Nanobody variants against a Bacillaceae CPCC domain protein

The target is a cysteine-rich CPCC domain-containing protein from Bacillaceae.

Target sequence: MKTYMCPVCGYDGLEEEAYDNNFNPSYEICSCCRFEYGYSEDHNVDLGYIVIPNEMREAAFQLYRKQWIEEGAEVGHPEYYPKEFQEKGKVKQEMLIKQLKRLDLPLDNFTFLDYDS

Starting nanobody, numbered sequentially along the chain: QLQLVESGGGLVQAGGSLRLSCTASGRTFSMGWFRQGPGKEREFVARIYVGRGRTYYADSVKGRFTISRDNAKNTLYLQMNSLKSEDTAVYYCAANVRRFRIESGKGVSWGKGTRVTVSS

Modelled complex:
């Protein structure tokens, strides 16, 4: 079955694309970071909007990601996330780096995680 | 086919309490309660995710209702306190085996409902 990447945390096990070409969310919940597409953009981050504009979507992803990582990259649904990628309910550091690299983001955005790889 | 069996509905005086139960025939990702009052559309009441047990409530019931789950028994509960006449409705158990918001309708199974009547 084809799977899709979570644009928030880089987990590659989504059942549907997070958004279609018309900016409709899938309403899927990422098992890794627990981002709820069509909900968390407006309710789990604060960018000063009641309903965020489409152009602010990437900013909402970035803010949620930063918050999630700072809280220790807690696995949202451990039974639905590979056991080998998690420890004590958190994404293992090596896997977190791997997932974040899929997002093609500057690694210096994550220096506060203190990775020695 | 996931099957959902509700129980615990009945007649109760305003200010009273009632506890609803719903047993699922198999594993679920999330479970929740919806209700449909006379002449109204079905509305969200509360949901809970299996695992860490995070909960969400409609504003109209927040502070009065508590959703909980016994993971070992696949049984969902709704403790309803300080009941009001506007809580009169058929209460439906809903569950999803897929990782989608229960409000989305994708992959959602529904119970038959249990009636709650709150008298003044």
């Amino acid at each position: 079955m084809k799977t899709y990447m979570c644009p928030v945390c880089g987990y590659d096990g989504l059942e549907e694309e997070a958004y279609d070409n018309n900016f409709n969310p899938s309403y899927e919940i990422c098992s890794c970071c627990r981002f709820e597409y069509g909900y968390s953009e407006d309710h789990n981050v604060d960018l000063g909007y009641i309903v965020i504009p489409n152009e602010m979507r990437e900013a909402a992803f970035q803010l949620y990601r930063k918050q999630w990582i700072e809280e220790g990259a807690e696995v949202g649904h451990p039974e639905y996330y590979p056991k080998e990628f998690q420890e004590k309910g958190k994404v293992k550091q090596e896997m977190l780096i791997k997932q974040l690299k899929r997002l093609d983001l500057p690694l210096d955005n994550f220096t506060f995680l203190d990775y020695d790889s | 086919q996931l099957q959902l069996v509700e129980s615990g509905g009945g007649l109760v005086q305003a200010g009273g309490s009632l506890r609803l139960s719903c047993t699922a025939s198999g594993r679920t990702f999330s479970m929740g309660w919806f209700r449909q009052g006379p002449g109204k559309e079905r509305e969200f009441v509360a949901r809970i995710y299996v695992g860490r047990g995070r909960t969400y409530y409609a504003d109209s019931v927040k502070g009065r209702f508590t959703i909980s789950r016994d993971n070992a028994k696949n049984t969902l509960y709704l403790q309803m306190n300080s009941l009001k006449s506007e809580d009169t409705a058929v209460y439906y158990c809903a569950a999803n085996v897929r990782r989608f918001r229960i409000e989305s309708g994708k992959g959602v199974s529904w119970g038959k409902g249990t009636r709650v009547t709150v008298s003044s």

All structures and binding outcomes here are computer predictions, not measurements.

What do the binder replacements Gly51Tyr, in the CDR2 loop, and Arg101Asn, in CDR3, do? Predicted binding is improved, and the variant becomes the running best. Tyr51 reaches target Pro78, where glycine had no steady contact. Asn101 keeps the backbone hydrogen bond to target Tyr27 and hydrogen-bonds to Glu36, but leaves Tyr39. The gains apparently outweigh the losses, which include hydrogen bonds elsewhere to target Val75 and Gly13.

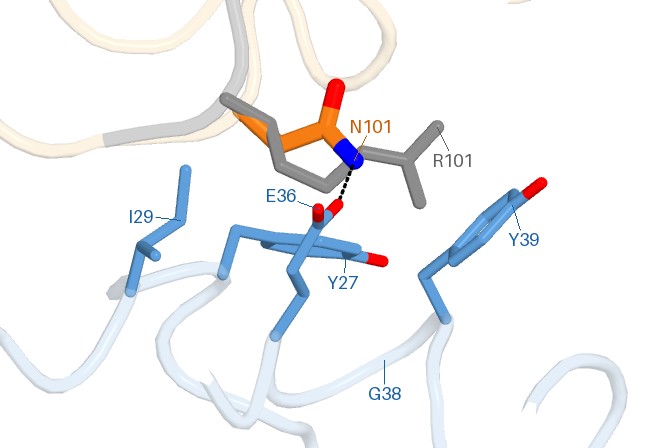
Arg101Asn near target Tyr27, Ile29 and Glu36, with the old side chain gray, the new one orange and target residues blue. Throughout, dashed lines are the polar contacts of just the one model drawn; a bond that most other predictions lack is treated as absent in the text.

How do Arg98His and Phe100Ile fare in the binder's CDR3? They fall far behind in the prediction, with no reliable placement on the target. Arg98 made a salt bridge to target Glu15, while Phe100 lay against target Glu15, Glu16, Ser26, Tyr27 and Glu28. Mostly neutral histidine and smaller, branched isoleucine may be poor substitutes.

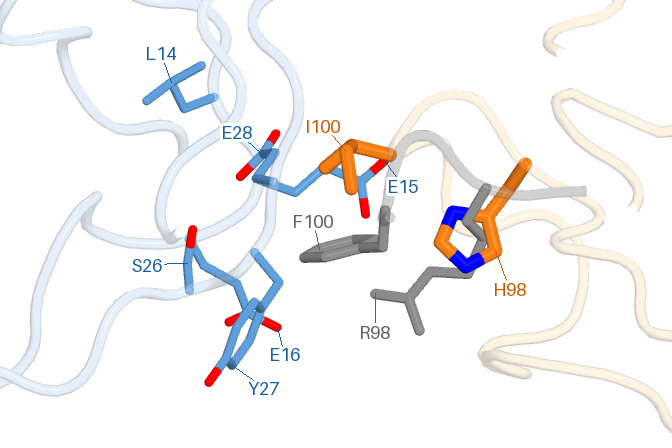
Phe100Ile and Arg98His, overlaid on the earlier pose, near target Glu15, Glu16 and Tyr27.

What about Arg99Pro with Phe100Lys in the same loop? Predicted binding is greatly reduced, and the pose is uncertain. Arg99 paired its backbone with that of target Ile29, in a strand. Proline lacks an amide hydrogen and could disturb that pairing, while lysine removes the neighboring aromatic ring.

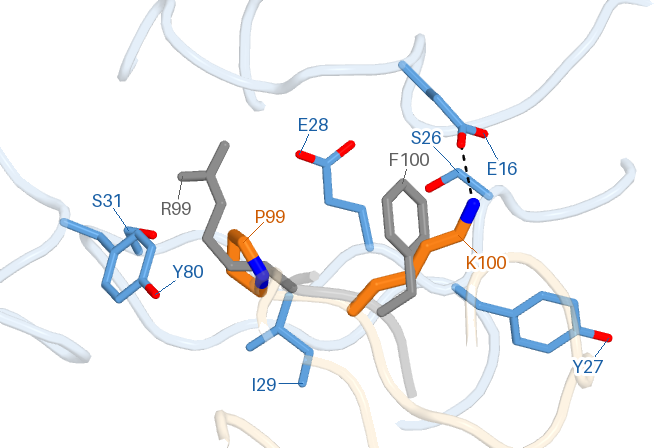
Phe100Lys and Arg99Pro beside target Tyr27, Glu28 and Ile29.

What happens when the binder takes Arg52Asp and Arg99Leu? It is predicted to bind much more tightly, and both replacements carry forward. Arg52 had no stable partner, whereas Asp52 forms a salt bridge with target Arg34. Leu99 gives up the salt bridge to target Glu15 and the hydrogen bond to Ser31, but keeps the backbone pairing and rests against Ser31 and Tyr80. The new charge pair, the nonpolar fit or both could be responsible.

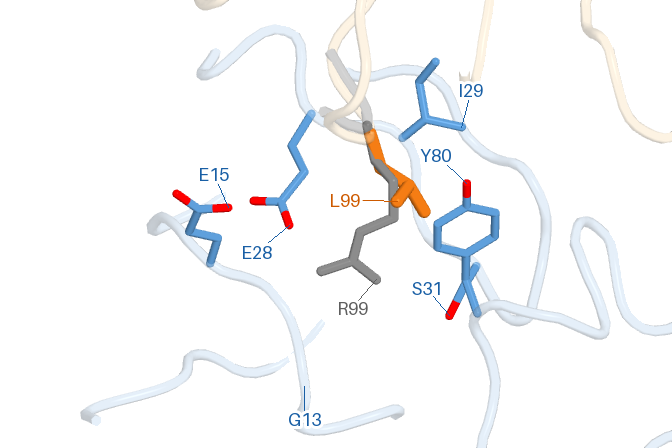
Arg99Leu among target Glu15, Ile29, Ser31 and Tyr80.

How does the binder respond to Tyr51Lys and Leu99Met? It comes out ahead in the prediction and becomes the running best. Position 51 shifts from target Pro78 to Glu79, an acidic loop residue that may suit lysine, though no salt bridge appears. Flexible Met99 keeps leucine's contacts and adds packing against target Ile29 and His77.

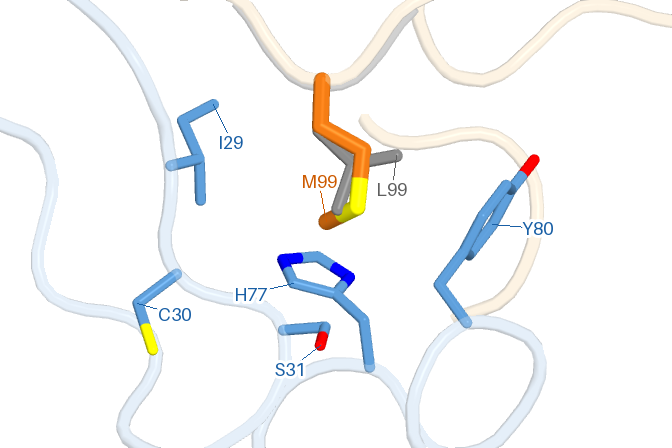
Leu99Met with target Ile29, Ser31, His77 and Tyr80.

What follows from Lys51Tyr and Asn101Arg in the binder? The variant underperforms by a wide margin in silico. Tyr51 trades target Glu79 for His77 and Pro78, while binder Tyr49 loses touch with that histidine. Arg101 reaches target Tyr39 and the Gly38 backbone but lacks asparagine's hydrogen bond to Glu36. The losses around target Glu36 and His77 may explain the drop.

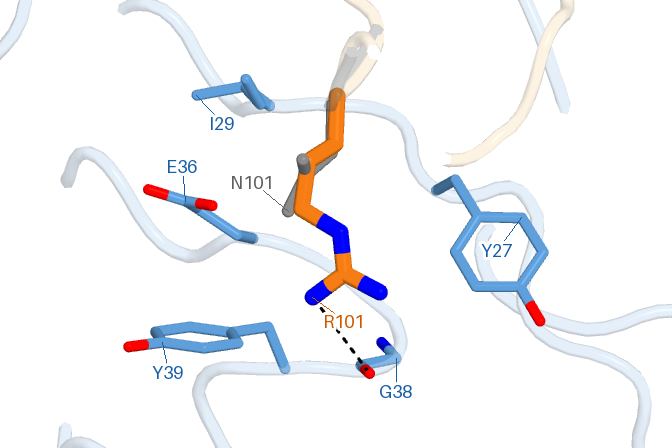
Asn101Arg near target Tyr27, Glu36, Gly38 and Tyr39.

Where do Arg47Lys, Arg54Asp and Met99Phe leave the binder? It is predicted to bind far more weakly, without a dependable pose. Arg47 had a salt bridge to target Glu36, and Arg54 lay against target Arg34. Aspartate would seem to complement that arginine, so crowding by rigid Phe99 is one possible cause, but the effects cannot be separated.

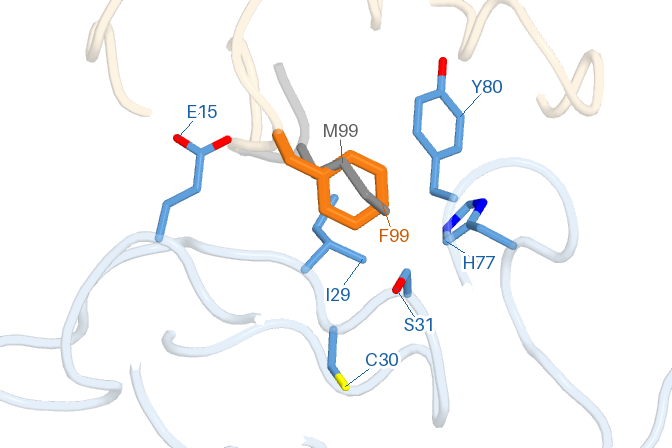
Met99Phe beside target Ile29, Ser31, His77 and Tyr80.

What if the binder combines Arg47Lys with Met99Leu and Asn101Arg? Predicted binding is improved, making this the running best. Lys47 only grazes target Glu36, and Arg101 takes over the salt bridge while lying along target Tyr27, Ile29 and Tyr39. Leu99 keeps the backbone pairing, and binder Tyr56 leaves target Tyr39. Arg101 fared less well in combinations containing Arg47, which suggests that the two arginines compete for one carboxylate.

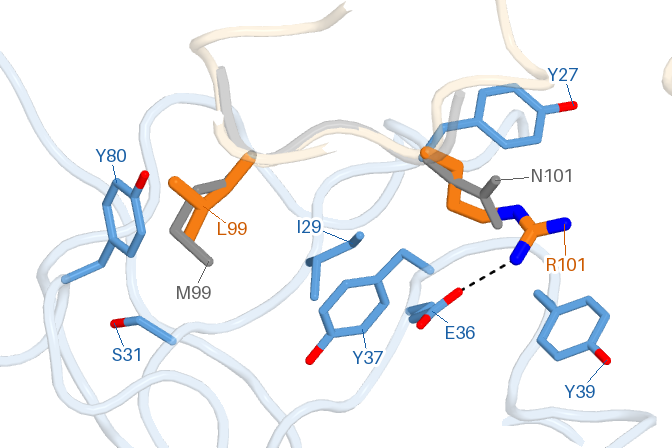
Met99Leu and Asn101Arg with target Tyr27, Ile29, Glu36 and Tyr80.

How do the binder replacements Leu99Tyr and Phe100Leu compare? They trail far behind in the prediction, and no trustworthy complex emerges. Tyrosine may be too bulky for leucine's place beside target Ser31 and Tyr80, while Leu100 lacks the flat ring that lay against target Tyr27 and its neighbors.

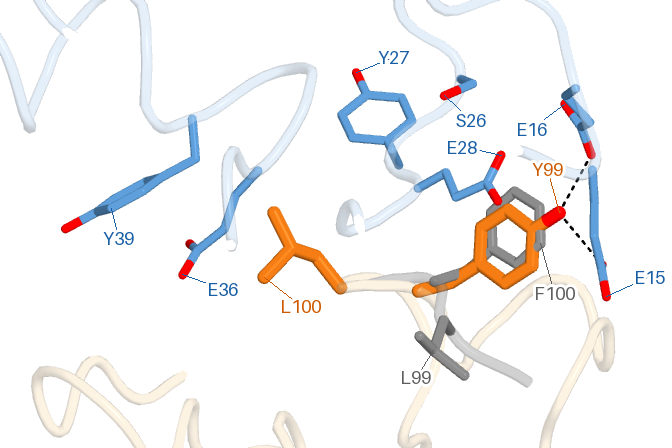
Leu99Tyr and Phe100Leu near target Glu15, Tyr27 and Glu28.

What is the effect of Lys51Tyr and Asp52Glu in the binder's CDR2? Predicted binding is essentially unchanged, so the running best stays. Tyr51 touches target Glu79, as lysine did, and also Tyr80. Glu52 preserves the salt bridge to target Arg34 and reaches His77, and binder Tyr56 gains a hydrogen bond to the same arginine. Either acid seems to serve, and the extra contacts bring no clear advantage.

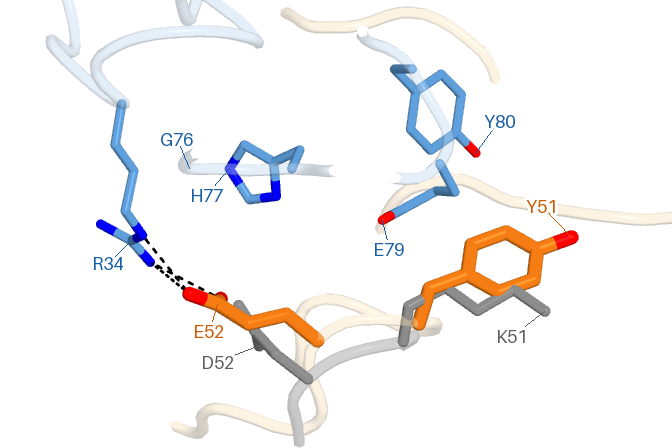
Asp52Glu and Lys51Tyr with target Arg34, His77, Glu79 and Tyr80.

What comes of Phe29His, in the binder's CDR1, with Ser104Phe in CDR3? Predicted binding is sharply reduced, and the binder's position is unresolved. Phe29 sat against target Ile29, His77 and Tyr80, a patch that may disfavor the more polar histidine. Phenylalanine may also overfill the space that Ser104 occupied beside target Tyr27.

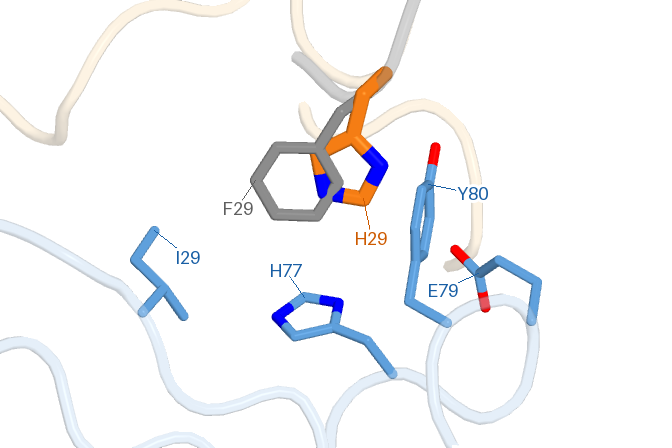
Phe29His, overlaid on the earlier pose, near target Ile29, His77 and Tyr80.

And Phe29Tyr with Ser104Val, at the same positions? This pair underperforms heavily in silico, with no convincing placement. Tyrosine adds a hydroxyl that may be hard to bury near target Ile29, and valine puts a branched, nonpolar group where serine met target Tyr27. Either modest change could be the cause.

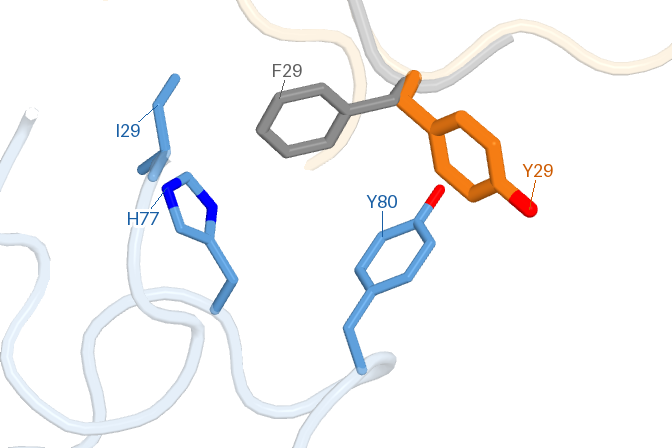
Phe29Tyr, overlaid on the earlier pose, beside target Ile29, His77 and Tyr80.

How does a binder with Phe29Leu, Tyr49Ser and Phe100Arg perform? It is predicted to bind much more weakly, and its pose is unreliable. Tyr49 touched target Ile29 and His77 and hydrogen-bonded to Glu36, probably beyond serine's reach. With both phenylalanines also gone, the binder loses much of its aromatic contact surface.

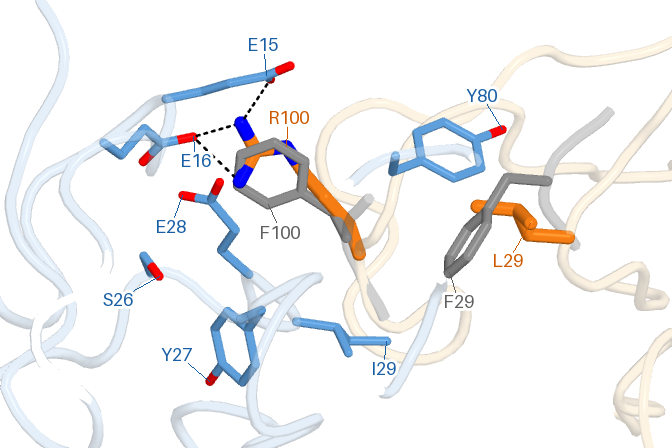
Phe100Arg and Phe29Leu near target Glu15, Tyr27, Ile29 and Tyr80.

What do Tyr49Arg, Arg54Lys and Arg101Pro do to the binder? They put it far behind in the prediction, without a settled pose. Proline cannot reproduce Arg101's salt bridge to target Glu36 and may break its backbone bond to target Tyr27. Arg49 also brings charge to where a ring met target Ile29, while Lys54 stays positive.

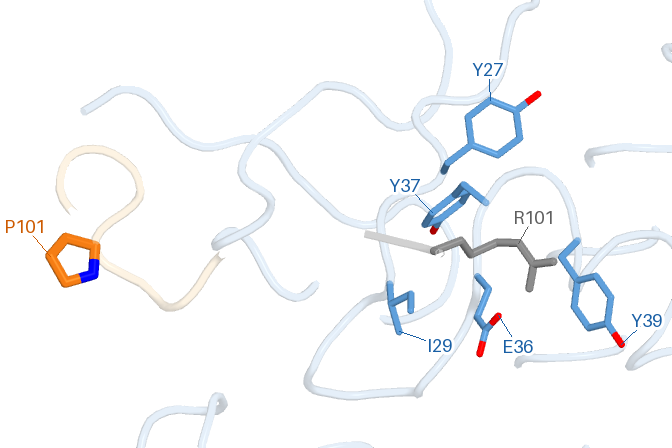
Arg101Pro, overlaid on the earlier pose, with target Tyr27, Glu36 and Tyr39.

What about the binder replacements Asp52Trp, Arg101Val and Lys106Leu? Predicted binding is greatly reduced, leaving the complex uncertain. The old residues formed salt bridges with target Arg34, Glu36 and Glu16, respectively. Their uncharged substitutes can form none, which plausibly accounts for the result.

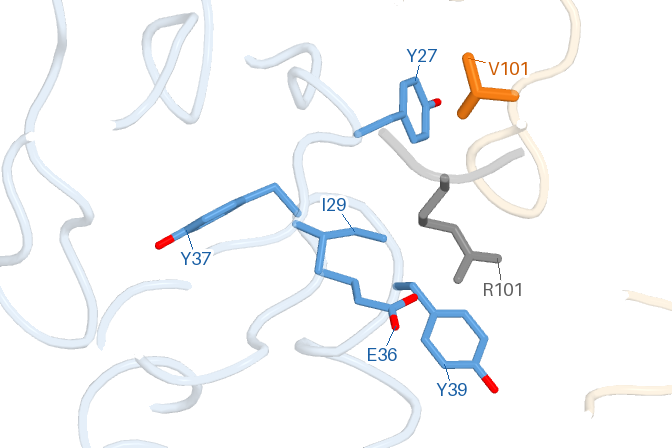
Arg101Val, overlaid on the earlier pose, near target Tyr27, Ile29 and Glu36.

How does the binder fare with Arg54Gln and Arg98Ala? It is predicted to bind more weakly. Gln54 turns a close approach of like charges into a hydrogen bond with target Arg34, which looks favorable. However, Ala98 loses the salt bridge to target Glu15, and binder Phe100 slips off target Ser26, perhaps outweighing any gain.

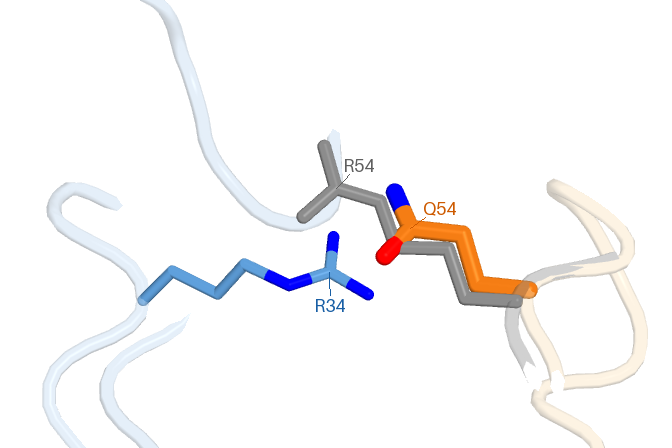
Arg54Gln beside target Arg34.

What results from Arg98Ser and Ser104Arg in the binder's CDR3? The variant strongly underperforms in silico and cannot be placed with confidence. Ser98 lacks the charge that paired with target Glu15, and a long arginine may not fit where Ser104 touched target Tyr27.

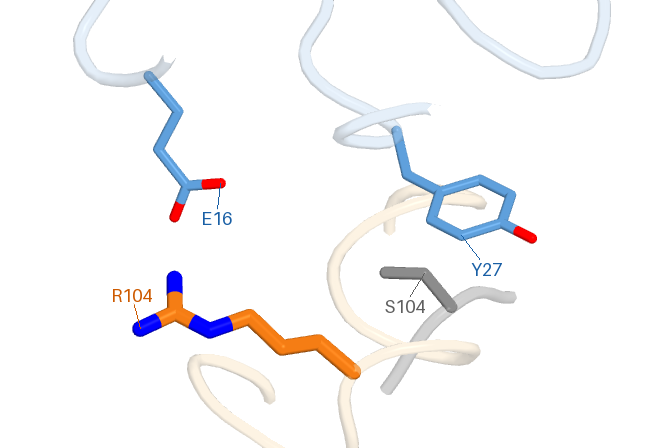
Ser104Arg, overlaid on the earlier pose, near target Glu16 and Tyr27.

Where do Tyr49Trp and Phe100Asn put the binder? It lands far behind in the prediction, with its orientation in doubt. Tryptophan is bulkier than tyrosine and lacks its hydroxyl for bonding to target Glu36. Small, polar Asn100 probably cannot cover the surface that phenylalanine did around target Tyr27.

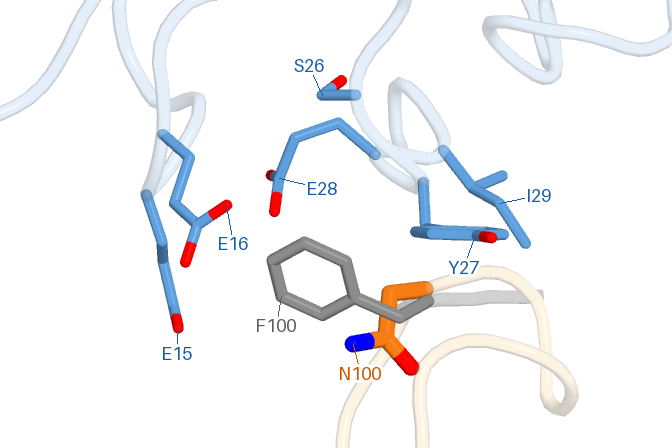
Phe100Asn among target Glu15, Glu16, Tyr27 and Glu28.

What happens with Lys47Gln and Lys106Glu in the binder? Predicted binding is much reduced, and no credible pose is found. Lys47 made little contact, but Lys106 bridged to target Glu16 and hydrogen-bonded to the Ser26 backbone. Reversing its charge beside an acidic loop is the likelier cause, though it is not tested alone.

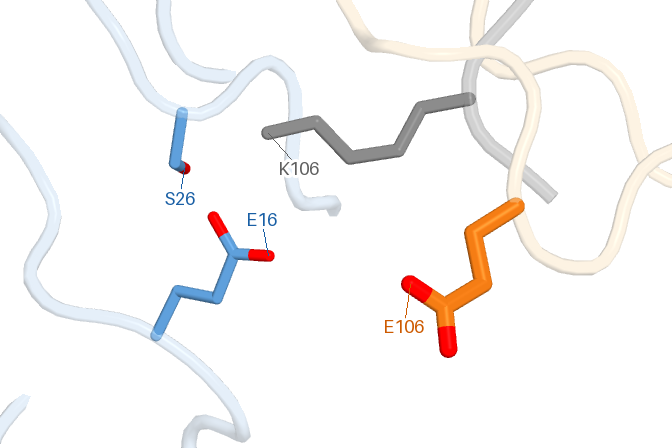
Lys106Glu, overlaid on the earlier pose, with target Glu16 and Ser26.

The overall best design comes from the eighth trial and is predicted to bind far more tightly than the start. It differs from the start by Arg47Lys, Gly51Lys, Arg52Asp and Arg99Leu.

Its sequence: QLQLVESGGGLVQAGGSLRLSCTASGRTFSMGWFRQGPGKEREFVAKIYVKDGRTYYADSVKGRFTISRDNAKNTLYLQMNSLKSEDTAVYYCAANVRLFRIESGKGVSWGKGTRVTVSS

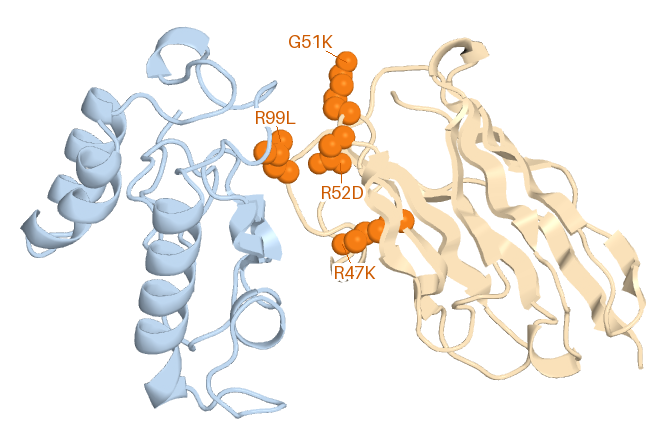
The whole final complex, with the target pale blue, the binder pale orange and side chains that differ from the start as orange spheres.

What does this target want from a binder? The predictions favor a CDR3 whose backbone at positions 99 and 101 pairs with target Ile29 and Tyr27. On the binder, they favor leucine or methionine at 99, phenylalanine at 100 and a small serine at 104, with Phe29 and Tyr49 covering target Ile29 and His77.

They also favor matched charges: binder Arg98 with target Glu15, binder Lys106 with target Glu16, and an acid at binder position 52 with target Arg34. Target Glu36 is served by binder Arg101 when position 47 is lysine, or by Asn101 alongside Arg47. Binder position 51 can hold lysine or tyrosine, depending on the accompanying replacements.

The predictions disfavor binders that alter the aromatic residues at 29, 49 or 100, put proline in the paired backbone, place an aromatic ring at 99, enlarge 104, or remove the positive charge at 98 or 106. Because every trial combines replacements, these preferences for individual positions remain inferences.